A histidine at the start of a helix formed the centre of the site on GlpE, a bacterial thiosulfate sulfurtransferase, and both chains of an antibody Fv closed around it. All structures and effects on binding described here were computational predictions, not measurements.

Target sequence: MNNFKRISTTDANELILRQTNLIDIRDQNSFNTRHIDNAINLNDENIESFIKEADKKIPTIVYCYHGHSSQNAAQYLSSMGFTEVYSVDGGFEDWKKSVI

Starting Fv: VH: DVQLQESGPSLVKPSQTLSLTCSVTGDSVSSEYWSWIRKFPGNRLEYMGYVSSSGSAYYNPSLKSRISITRDTSKNQYYLDLNSVTTEDTATYYCANPDFRYWGQGTLVTVSA VL: DIVLTQSPATLSVTPGNSVSLSCRASQSYLLLMHWYQQKSHESPRLLIKFANMLESGIPSRFSGSGSGTDFTLSINSVETEDFGMYFCQQERSDLVTFGGGTKLEIK

Predicted starting complex, target first:
Amino acid sequence: MNNFKRISTTDANELILRQTNLIDIRDQNSFNTRHIDNAINLNDENIESFIKEADKKIPTIVYCYHGHSSQNAAQYLSSMGFTEVYSVDGGFEDWKKSVI
Amino acid sequence: DVQLQESGPSLVKPSQTLSLTCSVTGDSVSSEYWSWIRKFPGNRLEYMGYVSSSGSAYYNPSLKSRISITRDTSKNQYYLDLNSVTTEDTATYYCANPDFRYWGQGTLVTVSA
Amino acid sequence: DIVLTQSPATLSVTPGNSVSLSCRASQSYLLLMHWYQQKSHESPRLLIKFANMLESGIPSRFSGSGSGTDFTLSINSVETEDFGMYFCQQERSDLVTFGGGTKLEIK
């Protein structure tokens, strides 16, 4: 059973107006080039501290390049106690077209 | 439960297009990302790509010039087309759901003159 | 460039003995390693997600461990139904990679 939900980029744009954990799982170079404002680039160096320290009760929104990899990452975070987790359909490549 | 079933020819000649169908039951093709994977002789697995819930496709870069993954939501099917095949494309082809929990039974496609 | 190196390529074991299969990632990425079993003439079957989370319906003699670049699938007291291929799999940023596999066979 999936403990995360998929959302559109339109819905993601509305969600990030709230207090959220916004998670970019793309490679560091792609993140440094351009990312959604306030995103954390999650990687193996910071995932342990992120899981330990993050507020797991606020929405957590995960995106990758196209929306496939973020589904597994979202499921993993949900299994680690994050209570409201989303994967963004279309990923950064679609989301960048609609960023405010 | 989701079930997937591959269908298509078992023999394709070099330079032709390999075309396969995946029929999905227990879930909607329009509601998920759906993948193609192949297993070569010698047991190596290669991820080929997916079609997204919006109908957009993403391909393994090694195949990008030759591959097309499409869908027909009215038939609840998605498709693999692999152009200009060679004997190196001989493999068992699988369709699978996004987290690879559900796989089709696989279909062996032999590319031979 | 994720390369998953599985070792050994073939592992011969007498039923009842315990074994460990190795998967090593070439680079340290977000560490979501998964394990699959494929018996002859069957499709792959998911055993373990996220390095150590056993899939529903999989016998408890299977377990996974590891982090970073090194991951292990363990089978305690191998049964004859366990013989076949075992694959590790990782995905980051829409790059799906499978290991080369380990064949578990009867000794």

Binder residues carry H: (heavy chain) or L: (light chain), target residues carry no prefix, and numbering is sequential along each chain. At the start, H:Y33, H:Y50, L:E91 and L:D94 surrounded that histidine, H68. Heavy-chain loops also reached R6 and D89, while the light chain covered a patch around I47 and the helix face from N72 to S79. Each variant was built on the best design so far, called the template.

The first variant, L:L30I with L:L32D and L:F50G, amounted to a large predicted downgrade. In the template, L:L30 lay against I25, L42, N43 and I47, L:L32 grazed N72 and A73, and L:F50 covered N72, Q75 and Y76. The variant could not be placed reliably. Removing a ring and adding a charge beside a largely nonpolar surface were both plausible causes.

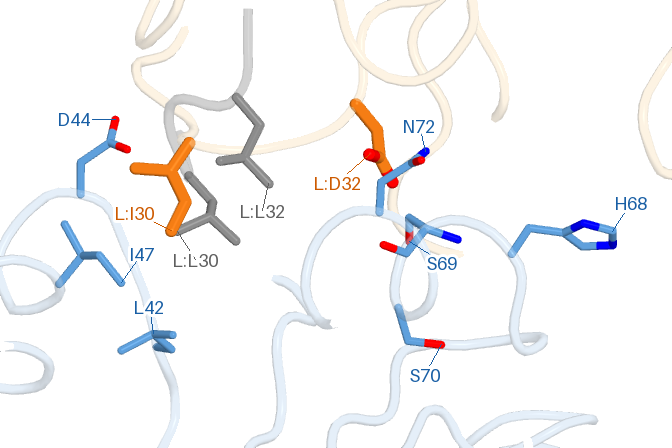
L:L30I and L:L32D near L42, I47 and N72, with old side chains gray, new ones orange and target residues blue. The close-ups each come from a single predicted structure, whose polar contacts are dashed; some don't hold up in repeat predictions, and the text doesn't count them.

With H:E32W and L:L95Q swapped in, the Fv ended up a weaker predicted binder. The CDR-H1 glutamate had formed a salt bridge with R6, whereas the tryptophan rested against F4, R6 and Q71. Position L:95 made no lasting contact in either form. The bulky ring may have suited this polar edge poorly, although an indirect effect on CDR-L3 remained possible.

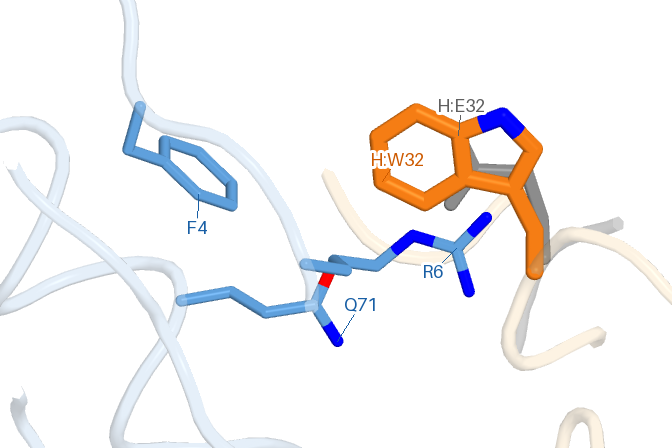
H:E32W beside F4, R6 and Q71.

If tested, H:Y33V with H:F100R and L:L32W would be expected to fall behind the template. The tyrosine had hydrogen-bonded to the backbone of H66 and G90 while lying on G67 and H68; valine kept only the H68 contact. H:R100 merely brushed F4 and Q71, and L:W32 reached I47 and Y76. The lost tyrosine bonds probably outweighed that new packing.

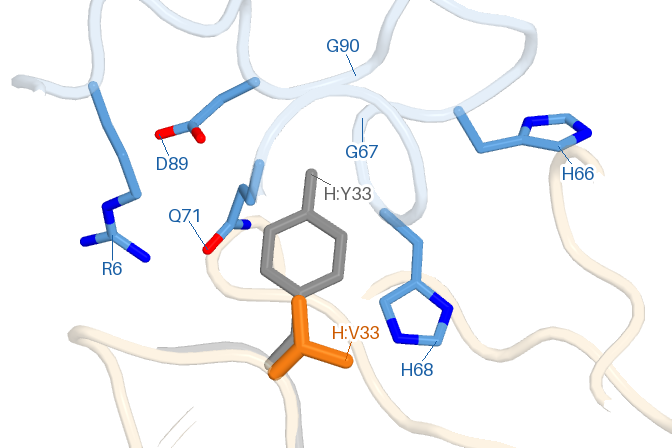
H:Y33V among H66, G67, H68 and G90.

For H:S53R with L:S28R, the computed consequence was poorer binding. H:R53 replaced a hydrogen bond to D89 with a salt bridge, but brought its positive charge close to R6. L:R28 gave up the serine's hydrogen bond to D44. Small hydroxyl side chains appeared to fit better, though the two effects were not separated.

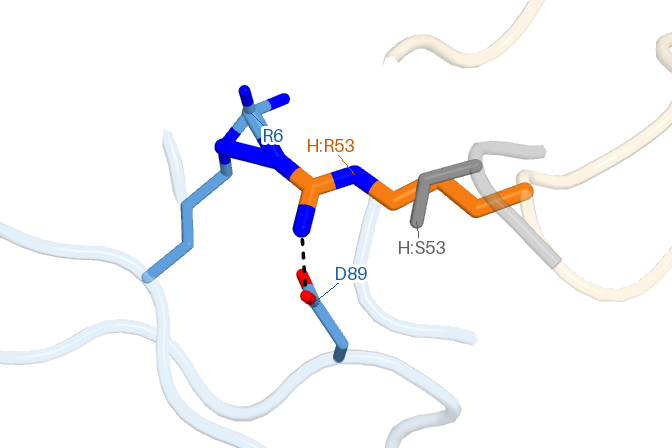
H:S53R next to R6 and D89.

The binding prediction for H:Y33S, L:Y29D and L:H34L together was a loss. Serine, apparently too short to reach the tyrosine's backbone partners, only skimmed H68. L:D29 lost a marginal contact with D44, and position L:34 stayed at the fringe of N72. The hydrogen bonds from H:S53 to D89 and from L:K49 to N72 also disappeared.

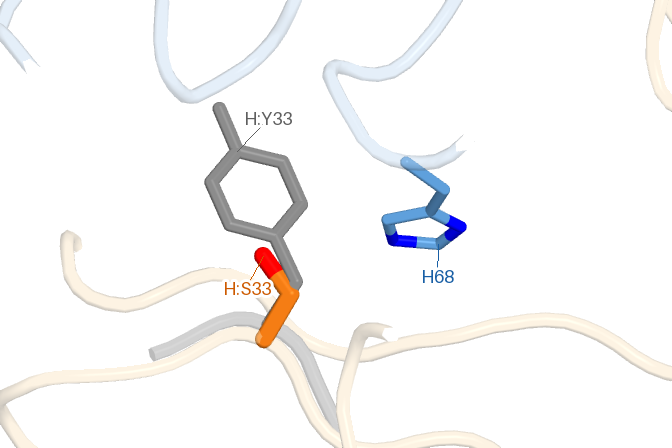
H:Y33S beside H68, with the old binder laid onto the new pose.

L:L32T alone counted as a predicted downgrade. Threonine sat more firmly against N72 than leucine had, but the whole Fv shifted. The heavy chain gained contacts at H66 and H68, while hydrogen bonds from H:S31 to R6, H:S53 to D89 and L:S28 to D44 were lost. The cost therefore seemed to arise at the edges of the interface.

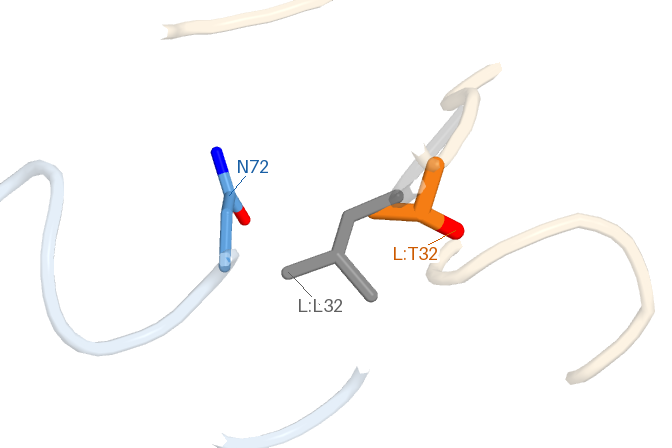
L:L32T beside N72, with the old binder laid onto the new pose.

Swapping in L:L32F gave a stronger predicted binder, which became the template. Where leucine had hardly reached N72 and A73, phenylalanine settled against A73 and Y76. The ring probably filled the space beside this nonpolar part of the helix well enough to offset the withdrawal of L:L30 from I25 and L42.

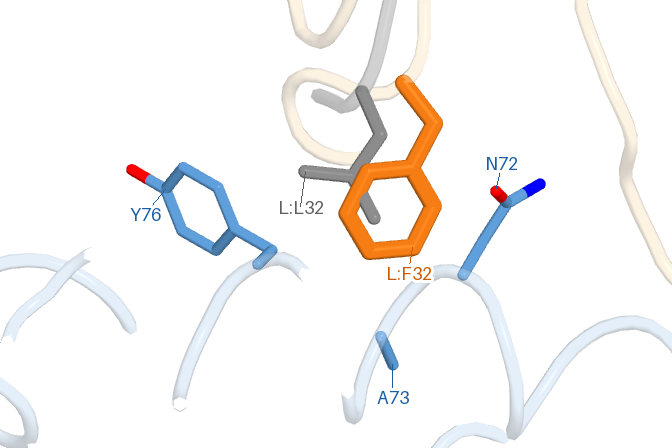
L:L32F with N72, A73 and Y76.

In a test, L:D94T would be expected to come out far behind the template. This CDR-L3 aspartate had hydrogen-bonded to the backbone of H66, H68 and S69, and to the S69 side chain. With threonine, no dependable pose emerged. Backbone amides at the start of a helix are natural partners for a carboxylate, which a neutral, branched side chain presumably could not replace.

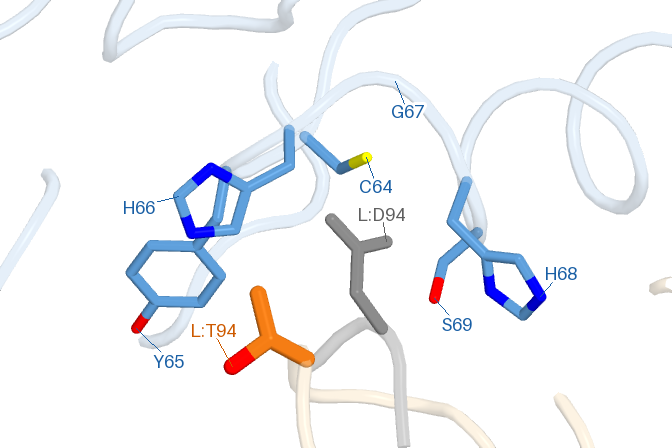
L:D94T at the segment from C64 to S69.

The modelled consequence of H:S31D with L:Y29L was weaker binding. Position H:31 kept its backbone hydrogen bond to R6, but the neighbouring H:E32 salt bridge disappeared. Leucine lacked the hydrogen bond that L:Y29 made to the I25 backbone in this template, although L:R92 picked one up. Either substitution could have been responsible.

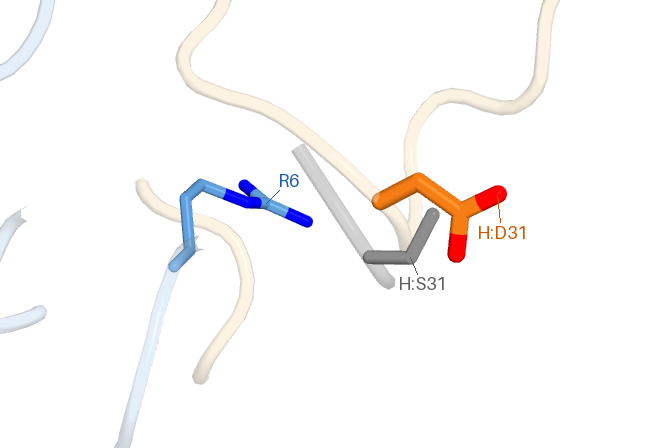
H:S31D beside R6.

For L:K49S with L:F50G, the computed call was a large loss. The framework lysine had hydrogen-bonded to N72, and the CDR-L2 phenylalanine had covered N72, Q75 and Y76. Neither replacement held on to the target, and L:M53 left Y76 as well. New CDR-L1 contacts with I25, D27 and L42 evidently did not make up for uncovering the helix.

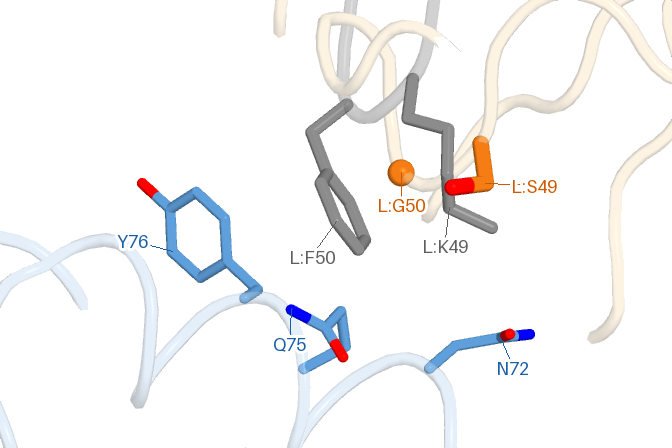
L:K49S and L:F50G opposite N72, Q75 and Y76.

H:Y33L was a downgrade in predicted binding. Leucine still lay against H68, but lost the G67 contact and the backbone bonds to H66 and G90, and H:S53 let go of D89. Because it came alone, this substitution suggested that hydrophobic bulk was insufficient here and that the tyrosine's reach and hydroxyl mattered.

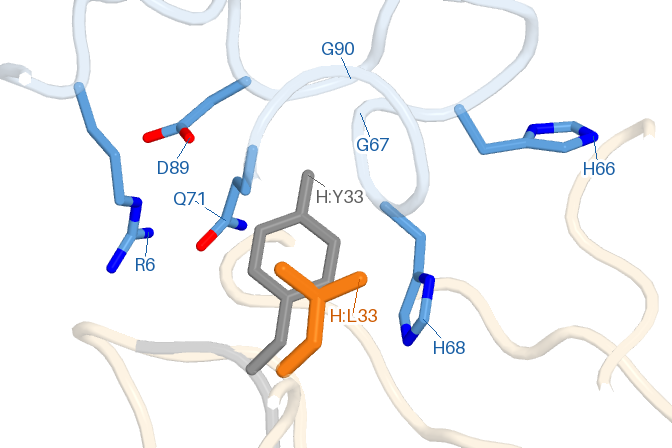
H:Y33L among H66, H68, D89 and G90.

With H:R101T and L:D94T introduced, the Fv ended up a much weaker predicted binder. H:R101 had made no persistent target contact, whereas L:D94 had gripped H66, H68 and S69. The complex again had no trustworthy arrangement. Since L:D94T had done the same alone, losing the aspartate was the likely cause.

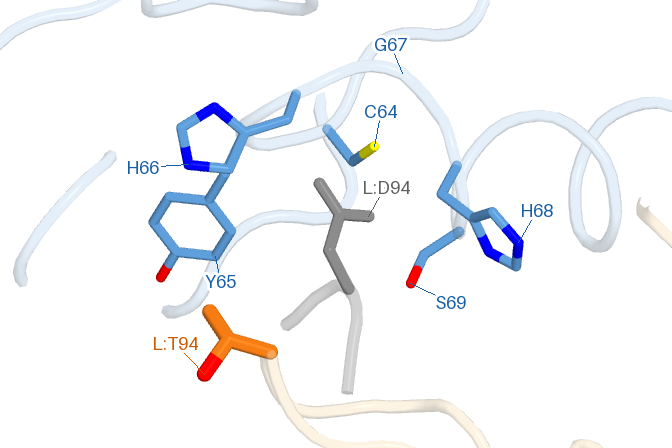
L:D94T near C64 to S69, with the variant laid onto the earlier design's pose.

If tested, L:D94Y would be expected to trail the template by a wide margin. No convincing binding mode was found once the aspartate's hydrogen-bond network was removed. A large aromatic thus served no better than threonine, implying that this pocket needed a compact acid and that a hydroxyl was no substitute.

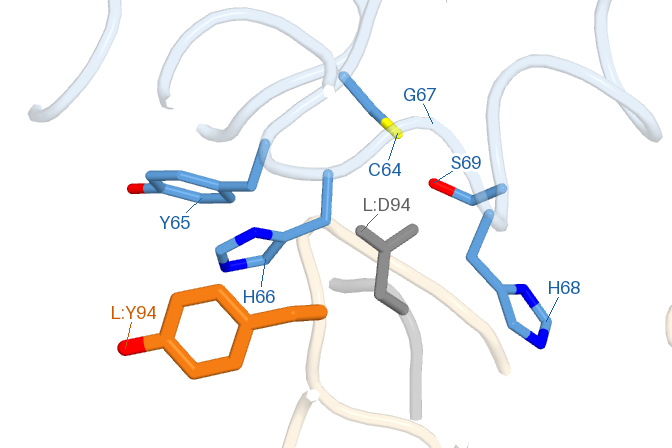
L:D94Y beside Y65, H66, H68 and S69.

With H:Y50R and L:S93Y, computed binding held about level, and the template was retained. Arginine lay along H68 as the tyrosine had, while L:Y93 extended the serine's Y65 contact to R26 and D27. Meanwhile, H:Y58 lost its packing against H66, as did L:D94 against H68. Both positions seemed tolerant, unless opposing effects cancelled.

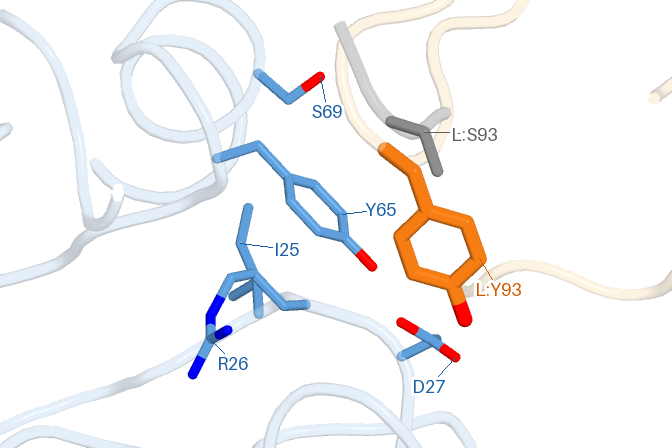
L:S93Y near R26, D27 and Y65.

The prediction for H:Y50P, L:M53R and L:E91Y was a loss. Proline nearly abandoned H68, while L:R53 stayed on Y76 and hydrogen-bonded to S79. L:Y91 kept a bond to H68 and reached N72, but lacked the glutamate's bonds to S69. Heavy-chain hydrogen bonds to R6, D89 and G90 also vanished, so no single substitution could be blamed.

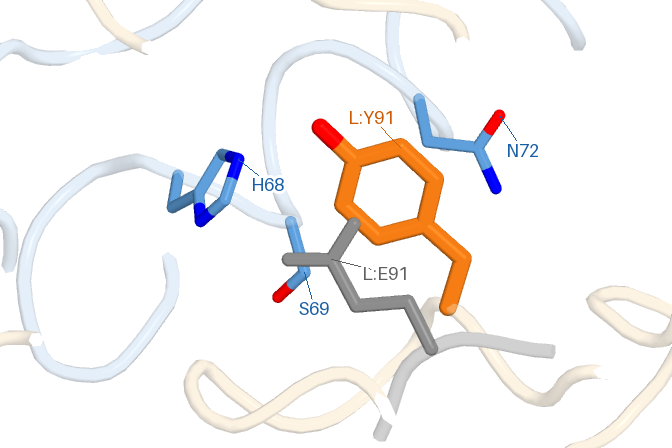
L:E91Y with H68, S69 and N72.

H:E32Q with L:R92K and L:S93D was a predicted upgrade, and all three were carried forward. Glutamine exchanged the R6 salt bridge for packing against R6 and a hydrogen bond to Q71. L:K92, like the arginine before it, only grazed S69. L:D93 kept the Y65 contact but sat near the similarly charged D27. These mixed contacts did not clearly explain the gain.

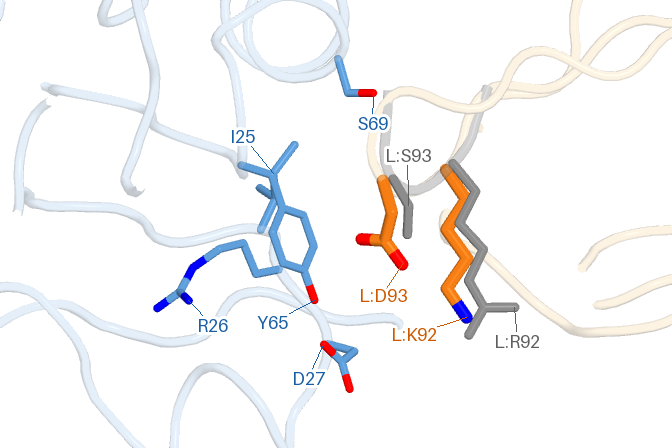
L:R92K and L:S93D near D27, Y65 and S69.

Swapping in H:P98Y and L:F32P produced a stronger predicted binder, and both were kept. The CDR-H3 proline had scarcely met H68 and Q71, whereas tyrosine lay against F4 and Q71. L:P32 retained Y76 but left A73. H:S53 gained a hydrogen bond to R6 and L:L30 returned to L42, while H:Q32 lost its R6 and Q71 contacts. The new aromatic packing, a reshaped CDR-L1 or both may have accounted for the improvement.

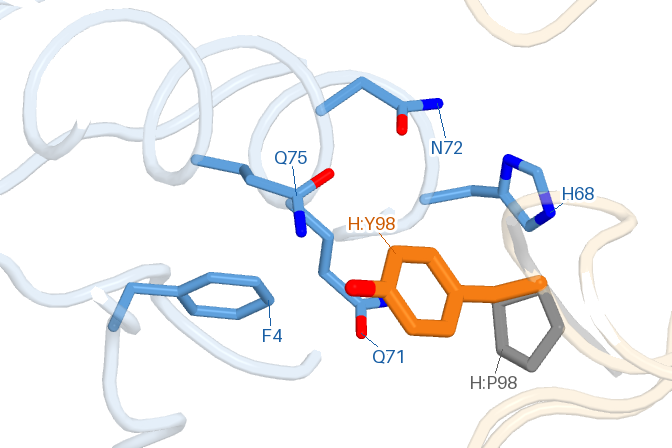
H:P98Y among F4, H68 and Q71.

This variant was the best overall, with predicted binding far better than at the start and a confidently modelled interface. It differed from the starting Fv by H:E32Q, H:P98Y, L:L32P, L:R92K and L:S93D.

Final Fv: VH: DVQLQESGPSLVKPSQTLSLTCSVTGDSVSSQYWSWIRKFPGNRLEYMGYVSSSGSAYYNPSLKSRISITRDTSKNQYYLDLNSVTTEDTATYYCANYDFRYWGQGTLVTVSA VL: DIVLTQSPATLSVTPGNSVSLSCRASQSYLLPMHWYQQKSHESPRLLIKFANMLESGIPSRFSGSGSGTDFTLSINSVETEDFGMYFCQQEKDDLVTFGGGTKLEIK

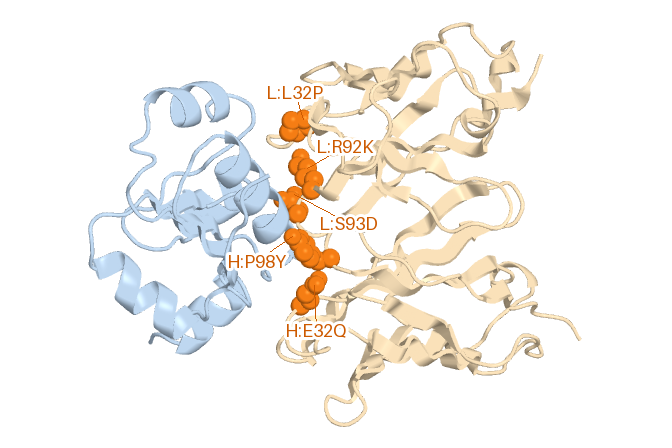
The final complex, with the target pale blue, the binder pale orange and the side chains that differ from the start as orange spheres.

Taken together, the predictions favoured a precise polar grip on the segment from H66 to S69. Aspartate at L:94 and tyrosine at H:33 supplied it by bonding to the target backbone, and replacing either alone was costly. Glutamate at L:91 joined that network, although its contribution was never isolated. On the helix from N72 to S79, the predictions favoured keeping the hydrogen-bond donor L:K49 and the aromatic L:F50 as a pair, with a nonpolar residue against Y76 at L:32, either phenylalanine or, alongside H:Y98, proline. At the edges, the preferred design placed that tyrosine against F4 and Q71, leucine at L:30 on the I47 patch, and small serines at H:53 and L:28. The changes to avoid were removing the L:94 carboxylate, shortening H:Y33, truncating L:K49 and L:F50, putting a small polar residue at L:32, and exchanging those two serines for arginines.